Designing a nanobody against a DUF447 family protein

The target is a DUF447 family protein from an Archaeoglobi archaeon.

Target sequence: MIEEFGIEKGIYEVIVTTKDLFNEFNAAPMGLISDESGFHFMIYTDTRTFTNIIETEELCVNFVFDPLLYVRSAFTRIPRDEFREEDGAVFLKDADAWIWGRARISEEGEPRRVDFIPEKSRIVRRVIRPVNRGFNSIIEATIHATRFILSGEERYLEWIKHHFAIVEKCGSSRDKEAMEELKKYIEDFSE

Starting nanobody, numbered sequentially along the chain: QVQLVETGGGLVQPGGSLRLSCTASGFTLSRYVETWYRQAPGKQRELVAVINIITGRTNYTDSVRGRFTISRDNTKNMVYLQMNSLKPEDTAVYYCNVDRSSSWGQGTQVTVSS

Here is the predicted structure of the unmutated complex.
């Protein structure tokens, strides 16, 4: 099932969609960890993703290559009309593929280990995606931004600026749009 | 094996208040979520309120938001549902649950009628 997506051992940037017991949806980016024990996430317990996983014990992995959606999922609530449902699975309409399954929460740890057991998947579109350094730099800048907001460490701001230069040089128009969106969430750029 | 006992139901007039209590016992070492459901005659059991024991976060179905409050007393291992401004449409058997257990108690009847 998940091996059909070419997932080797490593950490893959995905968007995880979840729902609570009242069928309210959430989307957030995170690293899917693939190792000898299978698939898992390390999730902070003060997040909506973790709260939803506690309630429903389910999650969906979305493979997304829209940089603006990636940035928005990290910093804002994704509107409900961006989600779709299929046989209990909740996924993003703009995902190229999704994998839905059960989540097993470890008894302790912060961040908390959550094992992922795939049960259903779908390839929505098969698109050859050449590597774009601008897109990759949006991913990196977004990660650094989340850490900068938490810690305030100047090195993250410096790394964000480095990646923004790569986006200006190499990025598509959509990547540049994502960069402008990301700037809104970092006080140093919004003024 | 989780055992659930609901108490505190009764007959009240519209606008009245009731406080439901739930005790859970058995061998459940980790508890993350406690819930209240209700089932009116001829209808499916519906979720009413949830409390996340780890974070303290609560949530409610729209029809009871602002009127019902779920809470927990850790010293007594009790879960409560405070029901204010009761309406006839709140008439149902109320059930508590822990971690979406398949075990159910007998429930407690709430009847709102003049």
């Amino acid at each position: 099932m998940i091996e059909e997506f070419g997932i080797e051992k490593g950490i893959y940037e995905v968007i995880v969609t979840t729902k609570d017991l009242f069928n309210e949806f959430n989307a957030a980016p995170m690293g899917l960890i693939s190792d000898e024990s299978g698939f898992h996430f390390m999730i902070y317990t003060d997040t909506r993703t973790f709260t939803n996983i506690i309630e429903t014990e389910e999650l969906c992995v979305n493979f997304v290559f829209d940089p603006l959606l990636y940035v928005r999922s990290a910093f804002t609530r994704i509107p409900r009309d961006e989600f779709r449902e299929e046989d209990g699975a909740v996924f993003l309409k703009d995902a190229d593929a999704w994998i839905w399954g059960r989540a097993r929460i470890s008894e302790e740890g912060e961040p908390r280990r959550v094992d992922f057991i795939p049960e259903k998947s779908r390839i929505v579109r098969r698109v050859i995606r050449p590597v774009n350094r601008g897109f990759n730099s949006i991913i990196e800048a977004t990660i650094h931004a989340t850490r900068f907001i938490l810690s305030g460490e100047e090195r993250y701001l410096e790394w964000i600026k480095h990646h923004f230069a790569i986006v200006e040089k190499c990025g598509s128009s959509r990547d540049k749009e994502a960069m402008e969106e990301l700037k809104k969430y970092i006080e140093d750029f919004s003024e | 094996q989780v055992q659930l006992v609901e108490t505190g139901g009764g007959l009240v007039q519209p606008g009245g208040s009731l406080r439901l209590s739930c005790t859970a016992s058995g061998f459940t070492l980790s508890r993350y979520v406690e819930t209240w459901y209700r089932q009116a005659p001829g209808k499916q059991r519906e979720l009413v309120a949830v409390i996340n024991i780890i974070t303290g976060r609560t949530n409610y179905t729209d029809s009871v938001r602002g009127r019902f409050t779920i809470s927990r007393d850790n010293t007594k291992n009790m879960v409560y549902l405070q029901m204010n401004s009761l309406k006839p449409e709140d008439t149902a058997v109320y059930y508590c649950n822990v971690d979406r257990s398949s075990s159910w108690g007998q429930g407690t009847q709430v009847t709102v009628s003049s």

All structures and changes in binding described here are computed, not measured.

Trial 1. Problem: Could you tell me whether I53L, in CDR2, improves predicted affinity? The starting design cannot be placed reliably on the target, so Ile53 has no contacts to go by. Solution: Yes, predicted affinity improves, and the replacement is kept. Leu53 makes no lasting contact with the target, so the contacts do not explain the gain.

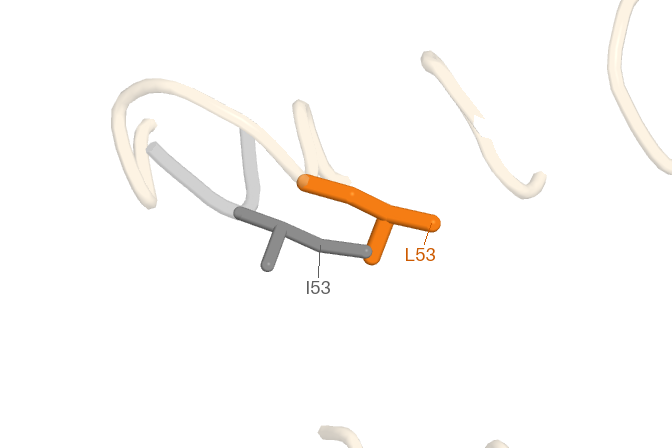
I53L, with the old side chain gray and the new one orange; target residues, blue in these close-ups, are too distant to appear here. Here and below, any dashes link polar atoms that lie close in one sampled model; only those that persist from model to model count as bonds in the text.

Trial 2. Problem: Is N52R likely to make the binder stickier? Asn52, in CDR2, rests against the target's Ile54. Solution: Yes, it is predicted to be stickier, and Arg52 is carried forward. It forms salt bridges with the target's Asp20 and Glu55 and lies against Thr51, so its long, positive side chain probably suits this acidic spot. The pose also shifts: the binder's Tyr32 gains contacts with the target's Thr45, Phe50 and Arg112, while the binder's Val50, Arg57 and Arg100 lose theirs with Leu21, Thr51 and the Thr56 backbone, respectively.

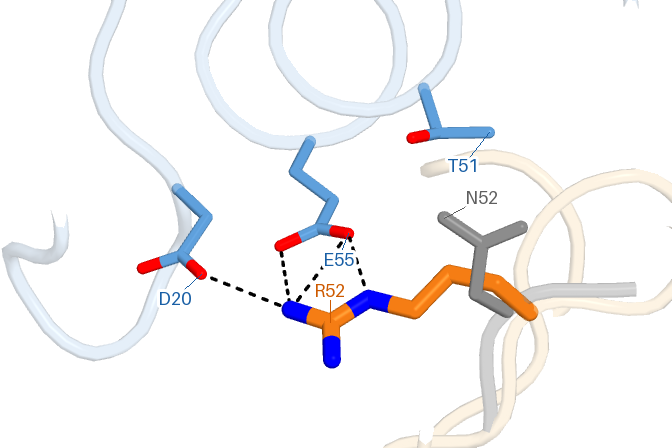
N52R beside the target's Asp20, Thr51 and Glu55, with the old binder laid onto the new pose.

Trial 3. Problem: If the best design so far acquires Y32K, which way does binding move? Tyr32, in CDR1, touches the target's Thr45 and Phe50 and hydrogen-bonds to Arg112. Solution: Sharply downward, by prediction, with no dependable pose. Lysine lacks the ring and hydroxyl that appear to suit this site, and its positive charge may repel Arg112.

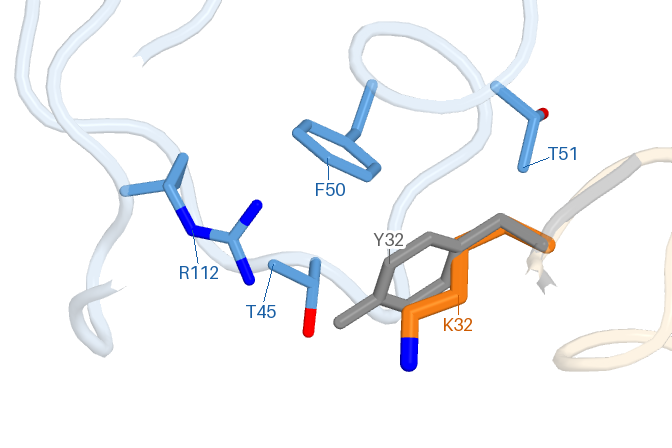
Y32K laid onto the earlier pose, with the target's Thr45, Phe50, Thr51 and Arg112.

Trial 4. Problem: Does R52K improve affinity? The binder's Arg52 pairs with the target's Asp20 and Glu55 and touches Thr51. Solution: No, predicted affinity drops, so Arg52 stays. Lysine keeps the Thr51 contact and the Glu55 salt bridge but loses Asp20. Arginine's broader charged tip seems better able to reach both acids.

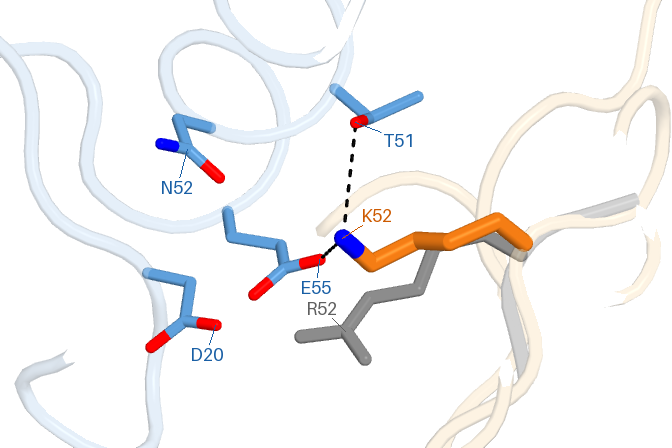
R52K with the target's Asp20, Thr51, Asn52 and Glu55.

Trial 5. Problem: Is R57F likely to make the binder stickier? Arg57, in CDR2, lies against the target's Arg48, bringing two positive charges close together. Solution: No, it is predicted to be far less sticky, and no reliable pose emerges. Removing the like charge is no help here. Arginines can stack despite their charge, and a rigid, nonpolar ring may fit these polar surroundings poorly.

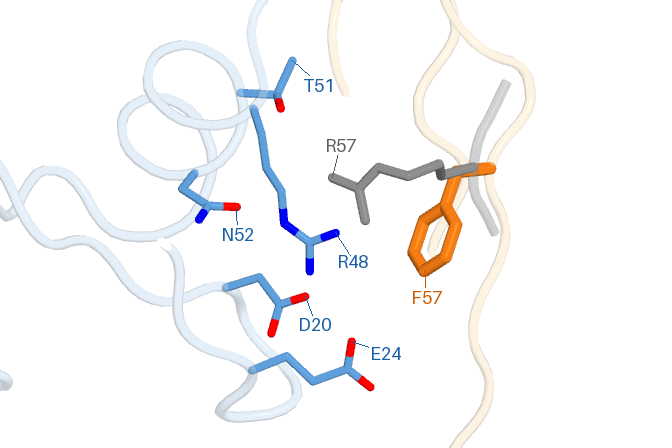
R57F with the target's Asp20, Glu24, Arg48, Thr51 and Asn52.

Trial 6. Problem: Suppose the best design so far takes on N59K: where does binding go? Asn59, in CDR2, sits against the target's Phe22 and hydrogen-bonds to Glu24. Solution: Steeply downward in the prediction, and the binder's placement becomes uncertain. Lysine could in principle pair with Glu24, but it may be too long for a spot that a short amide fits.

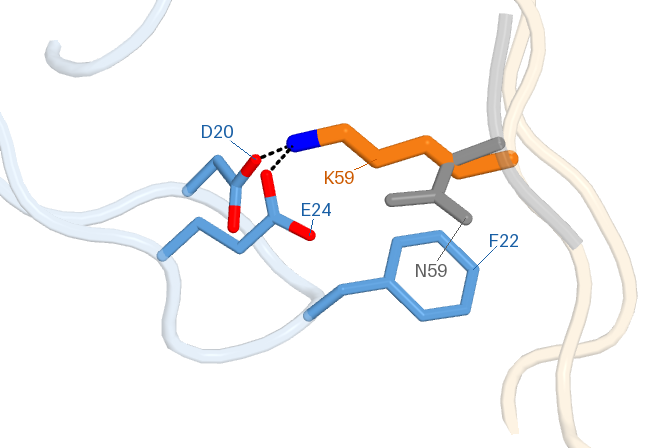
N59K with the target's Asp20, Phe22 and Glu24.

Trial 7. Problem: Would N59M raise affinity? The binder's Asn59 is still in place, touching the target's Phe22 and bonding to Glu24. Solution: No, computed affinity drops greatly, again without a trustworthy pose. Methionine might suit an aromatic neighbor, but it cannot donate the hydrogen bond to Glu24. Together with lysine, it suggests a need for a compact polar side chain.

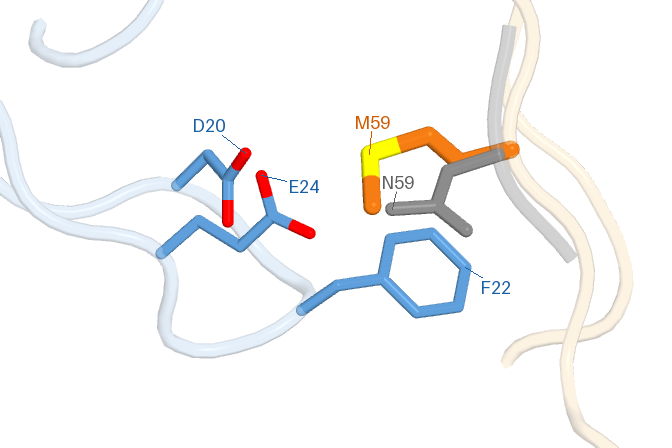
N59M with the target's Asp20, Phe22 and Glu24.

Trial 8. Problem: Is the binder likely to be stickier with D99V? Asp99, in CDR3, touches the target's Ile54. Solution: No, it is expected to be much less sticky, and it no longer settles into a clear pose. Valine looks a natural partner for isoleucine, so that contact does not explain the loss.

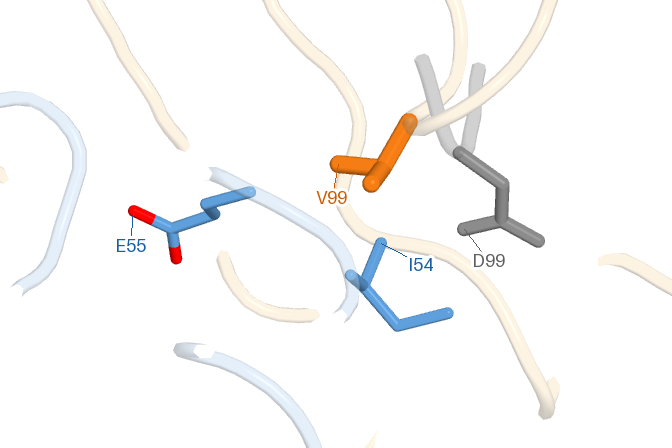
D99V laid onto the earlier pose, with the target's Ile54 and Glu55.

Trial 9. Problem: Which direction does binding take with Y32A? The binder's Tyr32 meets the target's Thr45 and Phe50 and hydrogen-bonds to Arg112. Solution: Far downward, as modelled. Ala32 retains only the contact with Phe50. The binder's Phe27 now touches the target's Glu107, and its Ser30 touches Phe50, but these apparently cannot make up for the ring and its hydrogen bond.

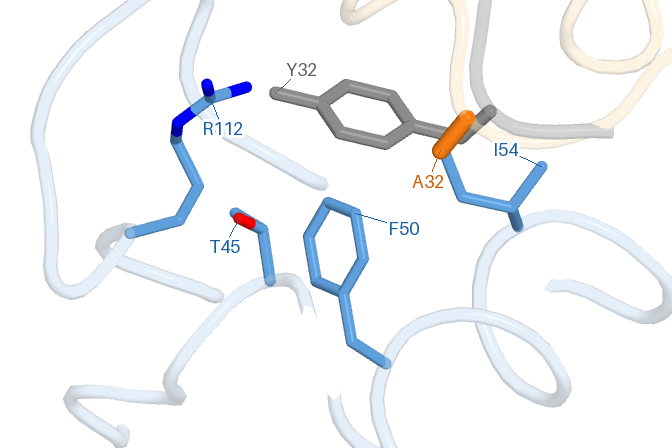
Y32A with the target's Thr45, Phe50, Ile54 and Arg112.

Trial 10. Problem: Can D99S improve affinity? The binder's Asp99 rests against the target's Ile54. Solution: No, predicted affinity falls steeply, and the pose is unreliable. Neither a small polar residue nor a hydrophobic one substitutes for aspartate. Its charge or shape may support the CDR3 loop, though the contacts do not show this.

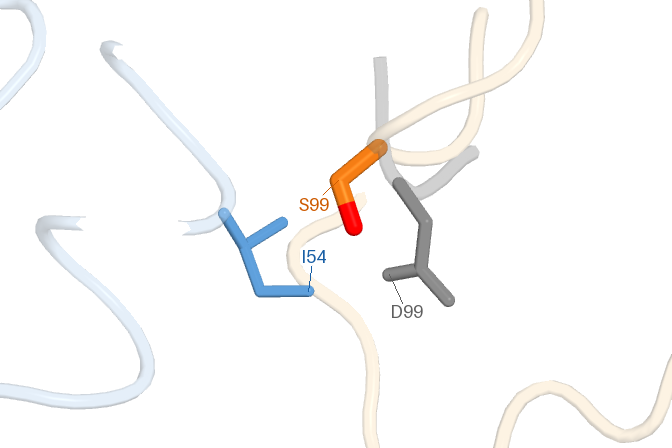
D99S laid onto the earlier pose, with the target's Ile54.

Trial 11. Problem: Is R100N likely to make the binder stickier? Arg100, in CDR3, hydrogen-bonds to the backbone of the target's Glu55 and lies against Glu57, with which it forms a salt bridge. Solution: Yes, it is predicted to be far stickier, and Asn100 joins the best design so far. It keeps the backbone bond and trades the salt bridge for a hydrogen bond to Glu57. The binder's Arg57 also gains a hydrogen bond to the target's Thr51. The shorter side chain may let the binder seat more snugly.

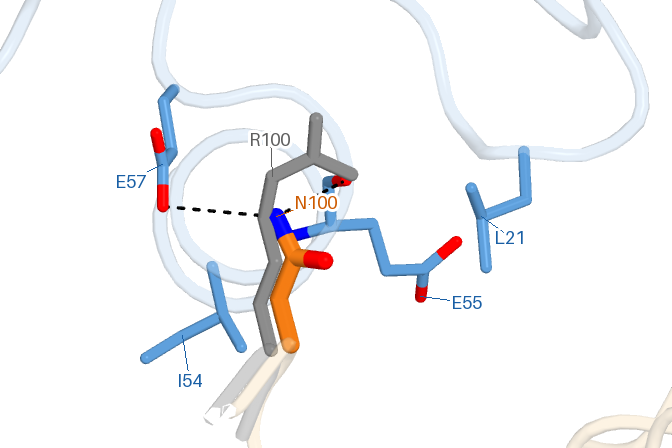
R100N with the target's Leu21, Ile54, Glu55 and Glu57.

Trial 12. Problem: If the best design so far acquires L29F, how does binding move? Leu29, in CDR1, has no persistent contact with the target. Solution: Strongly downward, according to the prediction. Phe29 has no such contact either, so the interface offers no explanation. The larger ring may disturb the loop that carries Tyr32 and Val33.

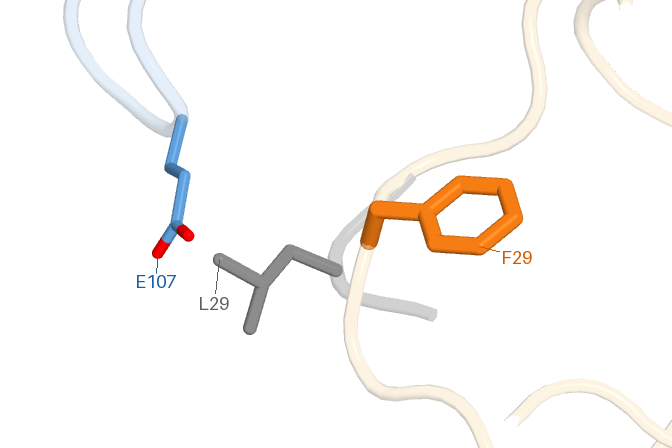
L29F with the target's Glu107.

Trial 13. Problem: Does V33G give higher affinity? Val33, in CDR1, nestles against the target's Thr51, Ile54 and Glu55. Solution: No, predicted affinity is far lower, and the binder cannot be placed with confidence. Glycine probably leaves a gap against this helix and may loosen the binder's backbone.

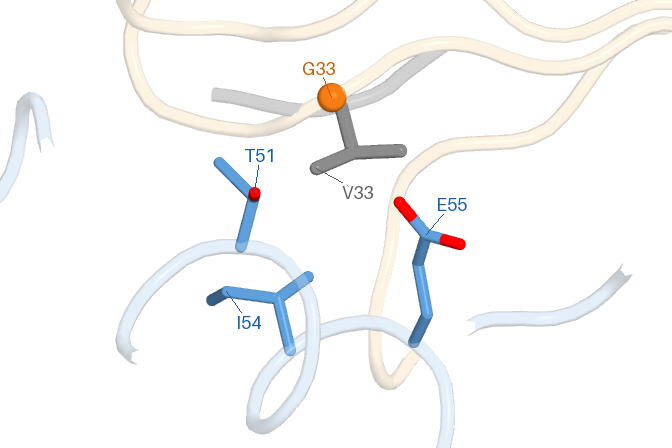
V33G laid onto the earlier pose, with the target's Thr51, Ile54 and Glu55.

Trial 14. Problem: Is Y32F likely to make the binder stickier? Its Tyr32 now touches the target's Ile54 as well as Thr45 and Phe50, and still hydrogen-bonds to Arg112. Solution: No, the computed binder is much less sticky and has no dependable pose. Only the hydroxyl is removed, which suggests that the bond to Arg112 matters and a ring alone is not enough.

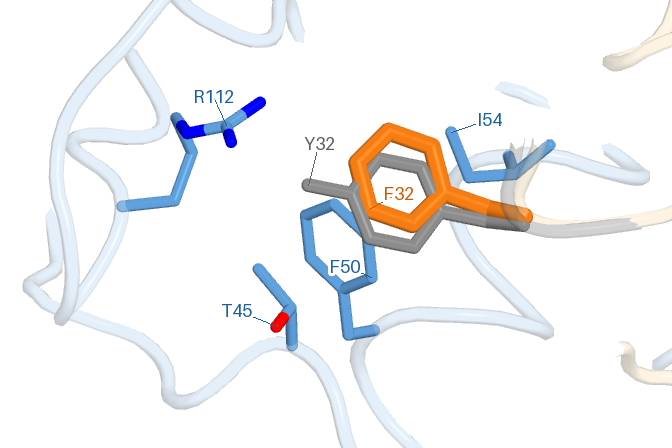
Y32F laid onto the earlier pose, with the target's Thr45, Phe50, Ile54 and Arg112.

Trial 15. Problem: Which way does binding move if R52N restores the original residue? The binder's Arg52 forms salt bridges with the target's Asp20 and Glu55 and touches Thr51. Solution: Far downward, by prediction. Asparagine hydrogen-bonds to the target's Thr51 and touches its Ile54, but both salt bridges disappear. The binder's Val33 also loses the target's Thr51 and Glu55, and its Arg57 no longer rests on Arg48. Arg52 therefore seems to hold its neighbors in position too.

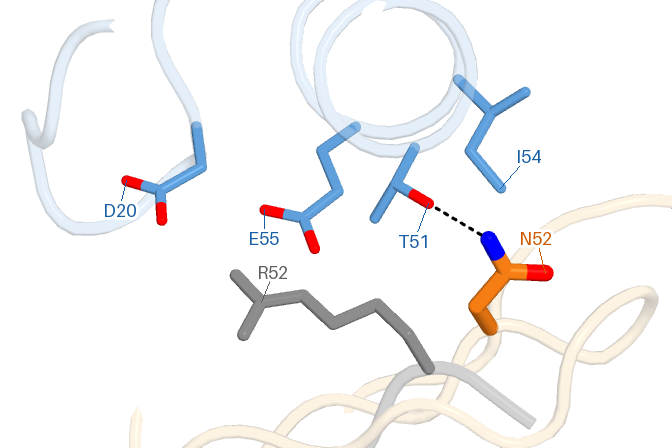
R52N with the target's Asp20, Thr51, Ile54 and Glu55.

The best design overall carries N52R+I53L+R100N. It is predicted to bind far better than the starting design, and its interface is modelled with confidence.

Final sequence: QVQLVETGGGLVQPGGSLRLSCTASGFTLSRYVETWYRQAPGKQRELVAVIRLITGRTNYTDSVRGRFTISRDNTKNMVYLQMNSLKPEDTAVYYCNVDNSSSWGQGTQVTVSS

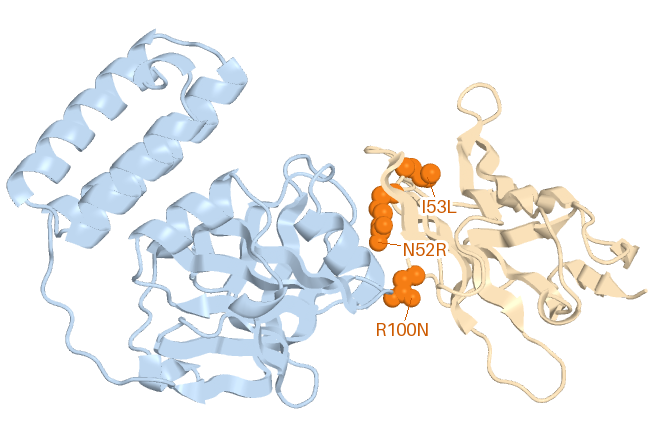
The final complex, with the target pale blue, the binder pale orange and the side chains that differ from the start as orange spheres.

What does this target want from a binder? The predictions favor arginine at binder position 52, reaching both Asp20 and Glu55, and tyrosine at 32, offering a ring to Phe50 and a hydroxyl to Arg112. Along the target's helix they favor Val33 against Thr51, Ile54 and Glu55, Asp99 beside Ile54, and Arg57 by Arg48 and Thr51. Short amides suit position 59, facing Phe22 and Glu24, and position 100, facing Glu57 and the Glu55 backbone. Leucine is preferred at 29 and 53, though neither steadily touches the target.

The remaining contacts go untested: the binder's framework Leu47 meets the target's Leu21 and Phe22, its Val50 meets Phe22, and its Ile54 meets Thr45 and Asp46.

The predictions argue against removing Tyr32's hydroxyl or ring, stripping Val33 to glycine, shortening Arg52, putting long side chains at 59 or 100, placing phenylalanine at 29 or 57, or exchanging Asp99 for valine or serine. At this interface, a side chain's fit appears to count for more than simply matching charges.